Student: The target is an Hpt domain-containing protein from Magnetococcales, possibly just one domain of it, and the binder is a nanobody.

Target sequence: MTEEADTLQVHIDQELAEIIPSYLENRHKDILRLTDLLAKRDFETMRVLGHRMKGSGAGYGLEEVSHIGAAMEQAARNQQPEILSTLIQDLVRYLERLEIVYT

Starting nanobody: QVQLVESGGGLVQAGDSLRLSCAASGRTSDFIYMGWFRQAPGKERERVASIYLLANLPDYADSVKGRFTISRDNAKRTLYLQMNTLKPEDTAVYYCAAKDRYRSYYWGQGTQVTVSS

The two are predicted to dock like this:
Amino acid sequence: MTEEADTLQVHIDQELAEIIPSYLENRHKDILRLTDLLAKRDFETMRVLGHRMKGSGAGYGLEEVSHIGAAMEQAARNQQPEILSTLIQDLVRYLERLEIVYT
Amino acid sequence: QVQLVESGGGLVQAGDSLRLSCAASGRTSDFIYMGWFRQAPGKERERVASIYLLANLPDYADSVKGRFTISRDNAKRTLYLQMNTLKPEDTAVYYCAAKDRYRSYYWGQGTQVTVSS
């Protein structure tokens, strides 16, 4: 019965309940792709993925995804691999902590 | 059904090393994260280290970076925590945890680690 205090509760409109799981699964796929792209130093493709995340997160109530996407787009444009590595970890950590409460 | 069983805790001196093990059984193929958490008396449970399994990305709390190493034996479905240069501040009950793709958490029973000065 020891619930972890390290969770981030996000309240999302019940109308989105059917699509949020799929949206989150695609973010895990993005992490896989971004990790591979960083190893290959393919910053342009990382920029494009960052741009897509920037544009979508807030619309689902997942504002942190949009913030990470924006930062990733900028870091990729500037070819900053250490910052990109940190941002991938930020996304991993965000998804780990995320707890959805539908309202 | 999923079970996580920790072992390897004990009483050691400051500066010593310990290696914790976590054996996972049951339906484990859906795990996305595995990790180690700890809870000291009077404190909230805190993340020590975790692995994002899909991309094999470890992450560590600042307090243990450089001293602890998380690893996994995929064939045996065992998670490890190598704890070097132990300090009295590391004294806690250590828990193995996993989170699956359905956002369910699973916790082991915990193993006590006590580091005397």

Where is the site?

Tutor: It is mostly helical, spanning the target's P21 to T35 and V92 to R97, plus L98 and E99 in a strand and E4 and D6 in a loop. Numbering is sequential along each chain, with no antibody scheme. All structures and binding outcomes here are computed predictions, not measurements. Each candidate is compared with its parent, the best design so far.

Student: Every mutation is in the nanobody, beginning with Y52->T in CDR2. The tyrosine hydrogen-bonds to the target's H28 and lies against I31 and V92.

Tutor: Predicted binding is much weaker, and the complex cannot be modelled reliably. Threonine keeps a hydroxyl but is probably too short to reach those partners.

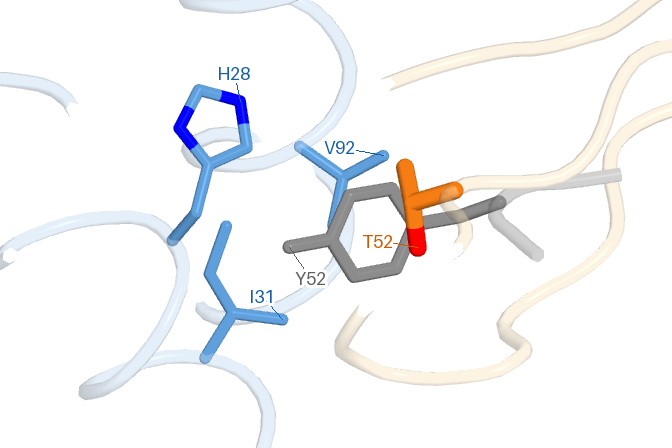
Y52->T is shown with the target's H28, I31 and V92, with the old side chain gray, the new one orange and target residues blue. These views use one predicted model apiece and draw its polar contacts as dashes; the text counts only contacts that most of the models share.

Student: What about A55->L in CDR2? The alanine only grazes the target's L32 and T35.

Tutor: This is predicted to strengthen binding. Leucine settles against both, and the binder's K99 gains a hydrogen bond to the target's L95 backbone. The larger side chain probably buries nonpolar surface that alanine leaves open. This candidate becomes the parent.

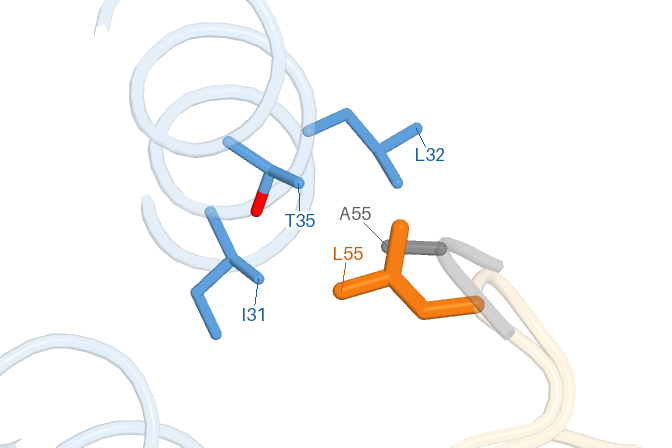
A55->L is shown with the target's I31, L32 and T35.

Student: And Y33->R in CDR1? This tyrosine rests against the target's H28, L95 and E96, and hydrogen-bonds to the backbone of V92 and E96.

Tutor: The predicted effect is strongly negative, with no dependable binding mode. Arginine might seem a match for E96, but a flexible, charged chain probably cannot replace a rigid ring and its hydroxyl.

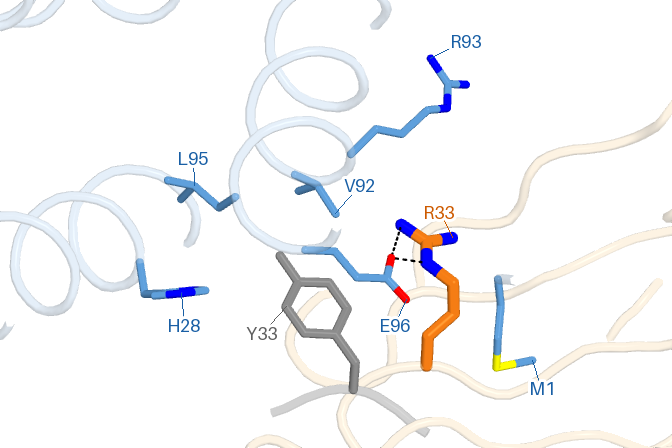
Y33->R is shown with nearby target residues, including H28, V92, L95 and E96.

Student: Take L57->F in CDR2 with Y105->F in CDR3. The leucine brushes the target's Q89, and the tyrosine brushes E96.

Tutor: The pair is predicted to bind far worse. F57 sits more fully against Q89, while F105 still hardly meets E96. These contacts explain neither the loss nor which mutation causes it.

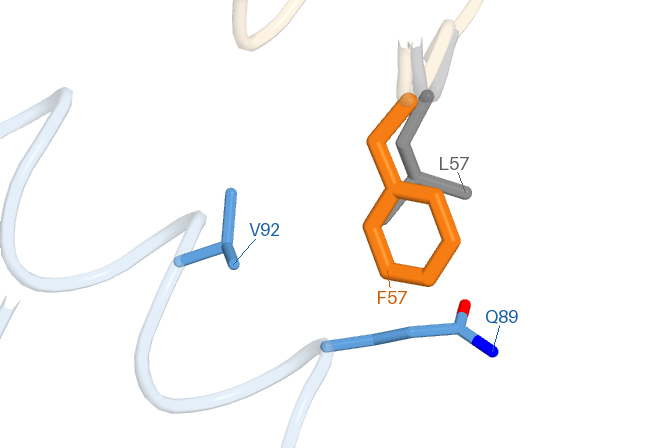
L57->F is shown with the target's Q89 and V92.

Student: How about I32->S with Y33->P? The binder's I32 skims the target's H28, while Y33 lies between H28, L95 and E96 and bonds to the target backbone.

Tutor: Together they are predicted to weaken binding greatly. The nanobody shifts, S32 grazes the target's E96, and P33 keeps only E96 contact. The binder's L55 leaves T35, and its S50 loses a hydrogen bond to E96. Losing the tyrosine is a likely cause, though serine may contribute.

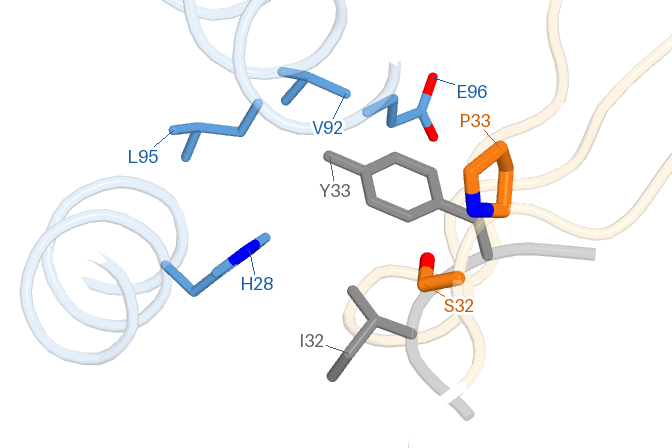
Y33->P and I32->S are shown with the target's H28, V92, L95 and E96.

Student: Consider L55->G with K99->R in CDR3. L55 covers the target's L32 and T35, and K99 hydrogen-bonds to the backbone of L95, E96 and L98.

Tutor: This combination is predicted to be highly deleterious, and no trustworthy complex emerges. Glycine gives up the leucine's packing, and arginine's broad tip may not fit where lysine meets the backbone. Either could be responsible.

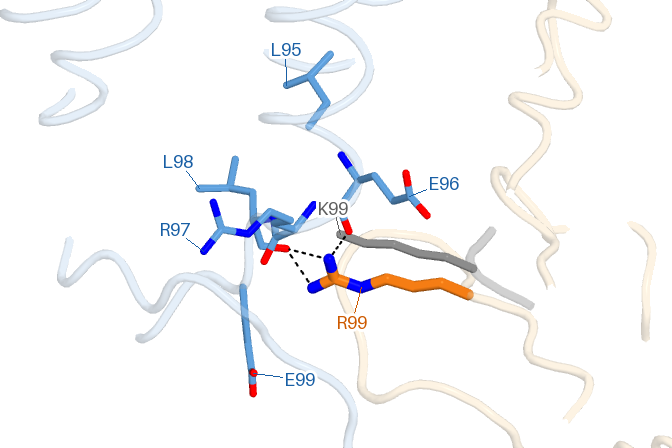
K99->R is shown with the target's L95, E96, R97, L98 and E99.

Student: Y33->H puts another aromatic ring where tyrosine meets the target's H28, V92, L95 and E96. How does it fare?

Tutor: Predicted binding is far weaker. Histidine touches E96 but loses the other packing and the backbone hydrogen bonds. Its smaller ring probably lacks the reach.

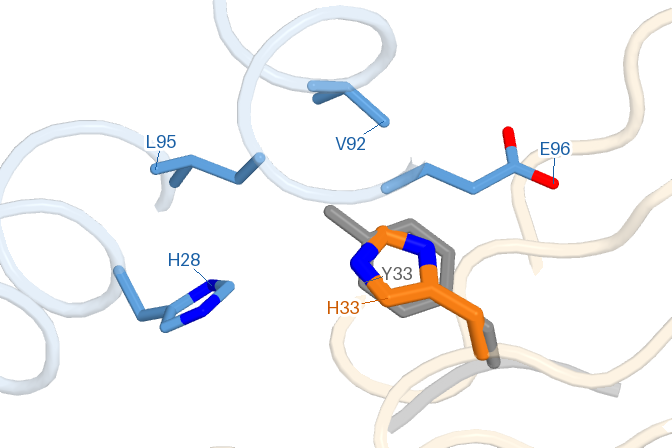
Y33->H is shown with the target's H28, V92, L95 and E96.

Student: And Y33->L, a purely nonpolar side chain among those same target residues?

Tutor: It is predicted to bind much worse, with no credible placement on the target. Leucine offers neither a flat ring nor a hydrogen-bonding group, so hydrophobicity alone seems insufficient.

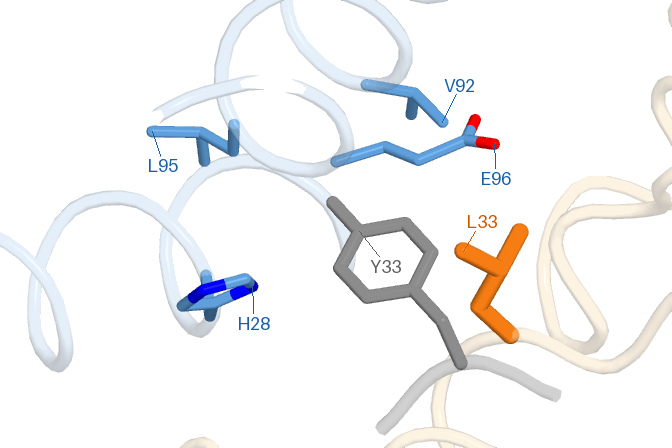
Y33->L is shown with the target's H28, V92, L95 and E96.

Student: Y52->F removes just the hydroxyl from the tyrosine that bonds to the target's H28 and rests against H28, I31 and V92. What follows?

Tutor: The predicted effect is negative. Phenylalanine retains the packing but loses the hydrogen bond, although the binder's Y33 now forms one with H28. Since threonine is predicted to cost much more, the ring probably does much of the work, with the hydroxyl adding to it.

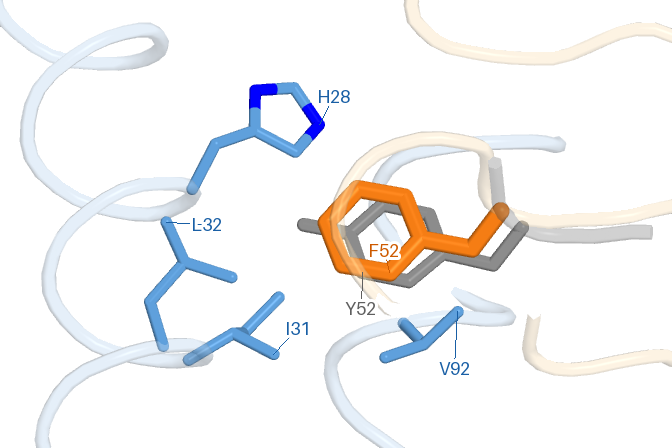
Y52->F is shown with the target's H28, I31, L32 and V92.

Student: What of Y33->K with S50->D in CDR2? The serine hydrogen-bonds to the target's E96, which Y33 also contacts along with H28, V92 and L95.

Tutor: Predicted binding is much weaker, and the model finds no convincing arrangement. The tyrosine is gone, and aspartate may repel E96, but their effects cannot be separated.

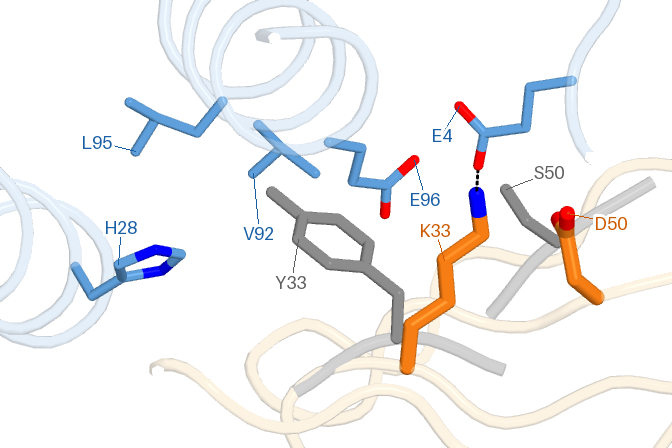
Y33->K and S50->D are shown with the target's E4, H28, V92, L95 and E96.

Student: Now I32->L with L55->K. The binder's I32 lightly touches the target's H28, and L55 lies against the target's L32 and T35.

Tutor: These are predicted to weaken binding sharply, leaving the pose uncertain. Lysine would bring a charge to a largely nonpolar patch, a plausible cause, though the CDR1 mutation could matter too.

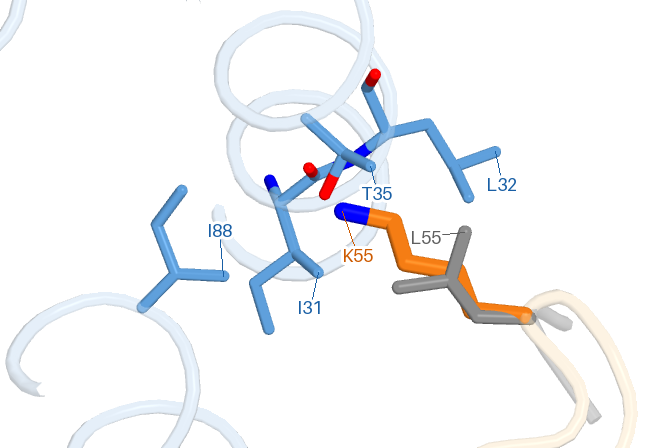
L55->K, laid onto the parent's pose, is shown with the target's I31, L32, T35 and I88.

Student: How do L54->V in CDR2 and R103->F in CDR3 do? L54 contacts the target's H28, while R103 lies along L24 and I100 and hydrogen-bonds to the target's Y102.

Tutor: The candidate is predicted to bind far worse. V54 touches the target's L32 instead of H28, and F103 keeps only L24. Lost H28 packing or a poorly fitting rigid ring could be the reason, but neither mutation is isolated.

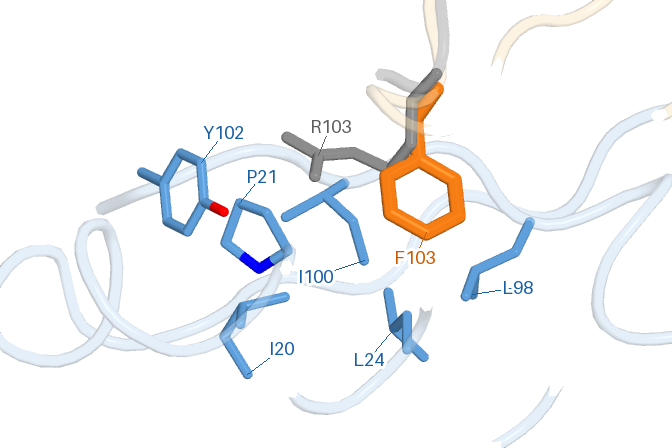
R103->F is shown with nearby target residues, including L24, L98, I100 and Y102.

Student: Y33->T keeps a hydroxyl where tyrosine contacts the target's H28, L95 and E96 and bonds to the backbone. What is the result?

Tutor: It is predicted to be strongly deleterious. Threonine touches and hydrogen-bonds to E96, but the nanobody shifts, and the binder's S50 and K99 lose their bonds to E96 and L95, respectively. The hydroxyl apparently needs the ring to position it.

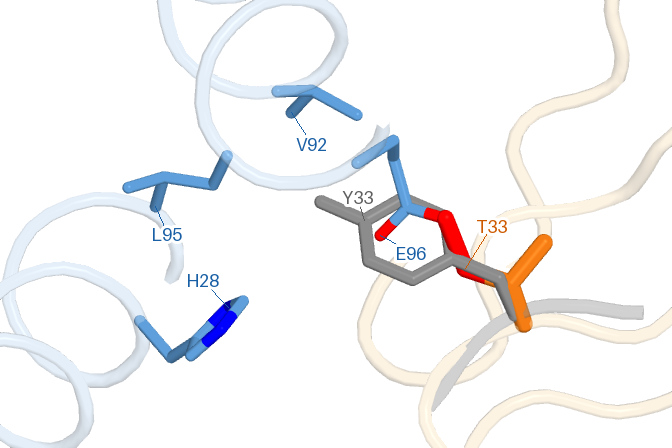
Y33->T is shown with the target's H28, V92, L95 and E96.

Student: And Y33->E, an acid in that same spot by the target's H28, V92, L95 and E96?

Tutor: The predicted effect is severely negative, without a reliable pose. Glutamate may repel E96, but since positive and neutral replacements also fare badly, the shared problem is probably the missing tyrosine.

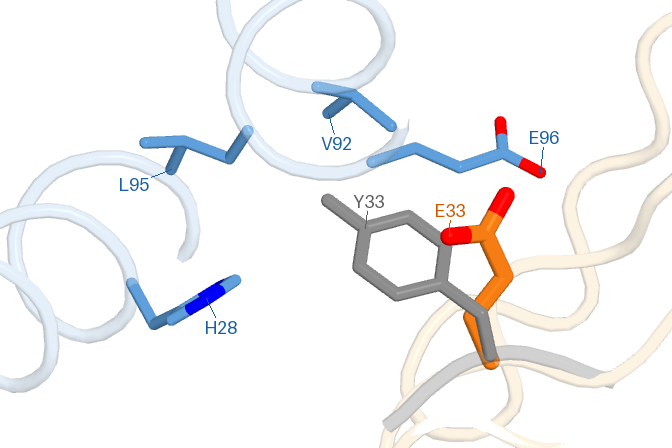
Y33->E, laid onto the parent's pose, is shown with the target's H28, V92, L95 and E96.

Student: What about R103->G with Y105->R? R103 contacts the target's L24, I100 and Y102, whereas Y105 only grazes E96.

Tutor: Predicted binding is stronger, and this becomes the parent. R105 forms a salt bridge with the target's E99 and a hydrogen bond to the E96 backbone, while G103 merely brushes L24. The binder's I32 and R101 also gain packing against H28 and E25, respectively. Arginine suits this acidic edge, and glycine may let the loop settle, so the credit stays with the pair.

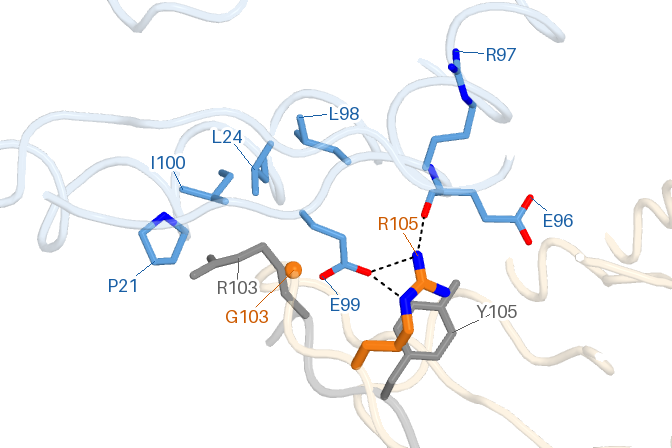
Y105->R and R103->G are shown with nearby target residues, including L24, E96 and E99.

Student: S50->R replaces the serine that hydrogen-bonds to the target's E96. What happens?

Tutor: It is predicted to weaken binding greatly, and the nanobody has no well-defined position. Despite complementing E96 in charge, arginine may be too bulky here, and the target's R93 and R97 are nearby.

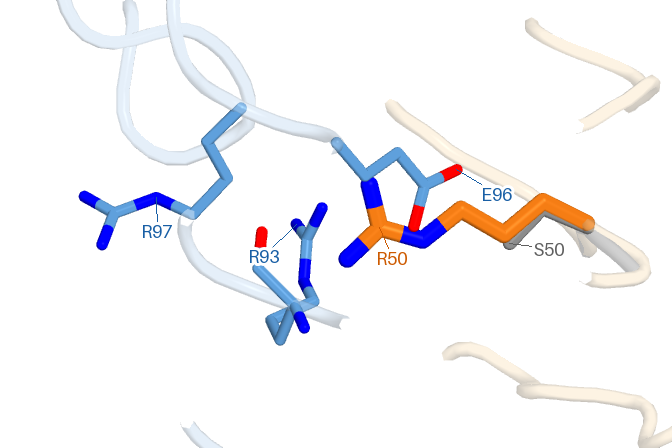
S50->R, laid onto the parent's pose, is shown with the target's R93, E96 and R97.

Student: And S50->K with Y102->V in CDR3? S50 bonds to the target's E96, and the binder's Y102 rests against P21.

Tutor: This candidate is predicted to bind worse. K50 touches E96 without the hydrogen bond, and V102 still meets P21. The binder's framework R47 gains salt bridges with D6 and E96 but loses its backbone bond to D6. Losing serine's bond or shrinking the CDR3 side chain may outweigh those gains.

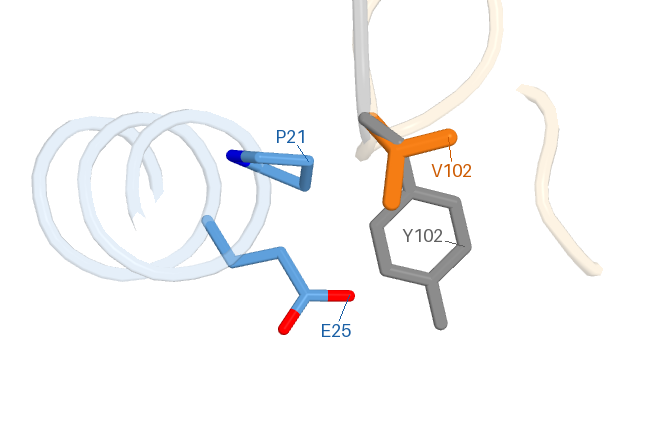
Y102->V is shown with the target's P21 and E25.

Student: What does I32->A do? In this parent, the isoleucine sits against the target's H28.

Tutor: It is predicted to be beneficial, so it is kept. Alanine scarcely reaches H28, but the binder's L54 now lies against that histidine, while its R101 loses a salt bridge with E25. The smaller residue may let neighbouring loops fit better, though the contacts leave the reason unclear.

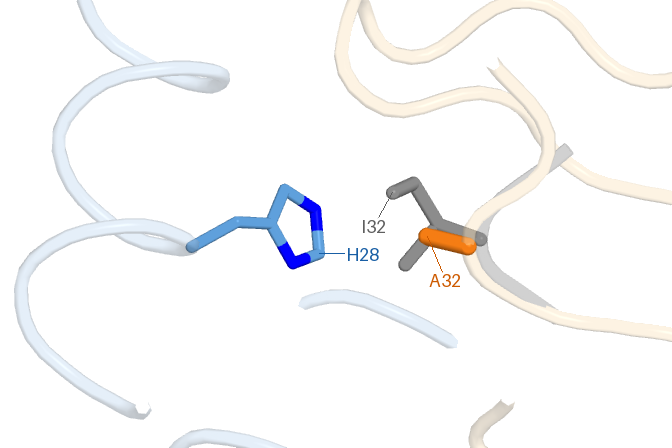
I32->A is shown with the target's H28.

Student: Which design is best overall?

Tutor: The one combining I32->A, A55->L, R103->G and Y105->R. It is predicted to bind far better than the starting nanobody, with a confidently modelled interface.

Final nanobody: QVQLVESGGGLVQAGDSLRLSCAASGRTSDFAYMGWFRQAPGKERERVASIYLLLNLPDYADSVKGRFTISRDNAKRTLYLQMNTLKPEDTAVYYCAAKDRYGSRYWGQGTQVTVSS

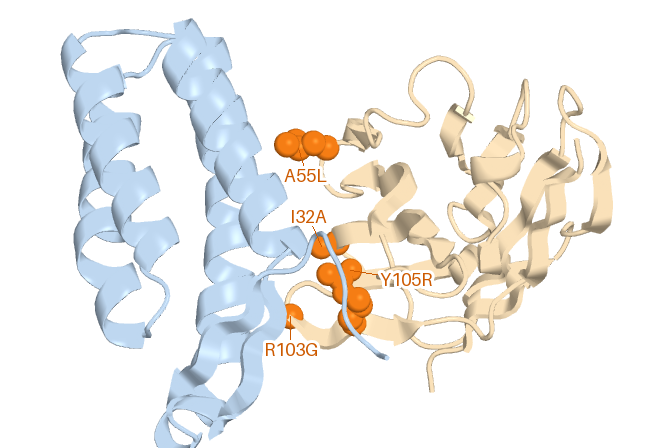
The final complex is shown with the target pale blue, the binder pale orange and side chains that differ from the start as orange spheres.

Student: So what does this target want from a binder?

Tutor: The predictions favor a core of tyrosines. The binder's Y33 spans the target's H28, L95 and E96 and bonds to the backbone, and Y52 covers I31 and V92 while bonding to H28. Beside them, nonpolar leucines at binder positions 54 and 55 cover the target's H28, L32 and T35, with a small alanine favored at binder position 32.

Toward the acidic edge, they favor keeping the binder's small, polar S50 by E96 and its K99 against the backbone of L95, E96 and L98. The binder's R105 reaches E99 and is favored together with G103, while its R101 and Y102 contact the stretch from P21 to H28.

They argue against replacing either core tyrosine or putting a long, charged residue at binder position 50. Glycine or lysine at binder position 55 also looks risky, though each appears only alongside another mutation. An opposite charge nearby is not enough if the side chain does not fit.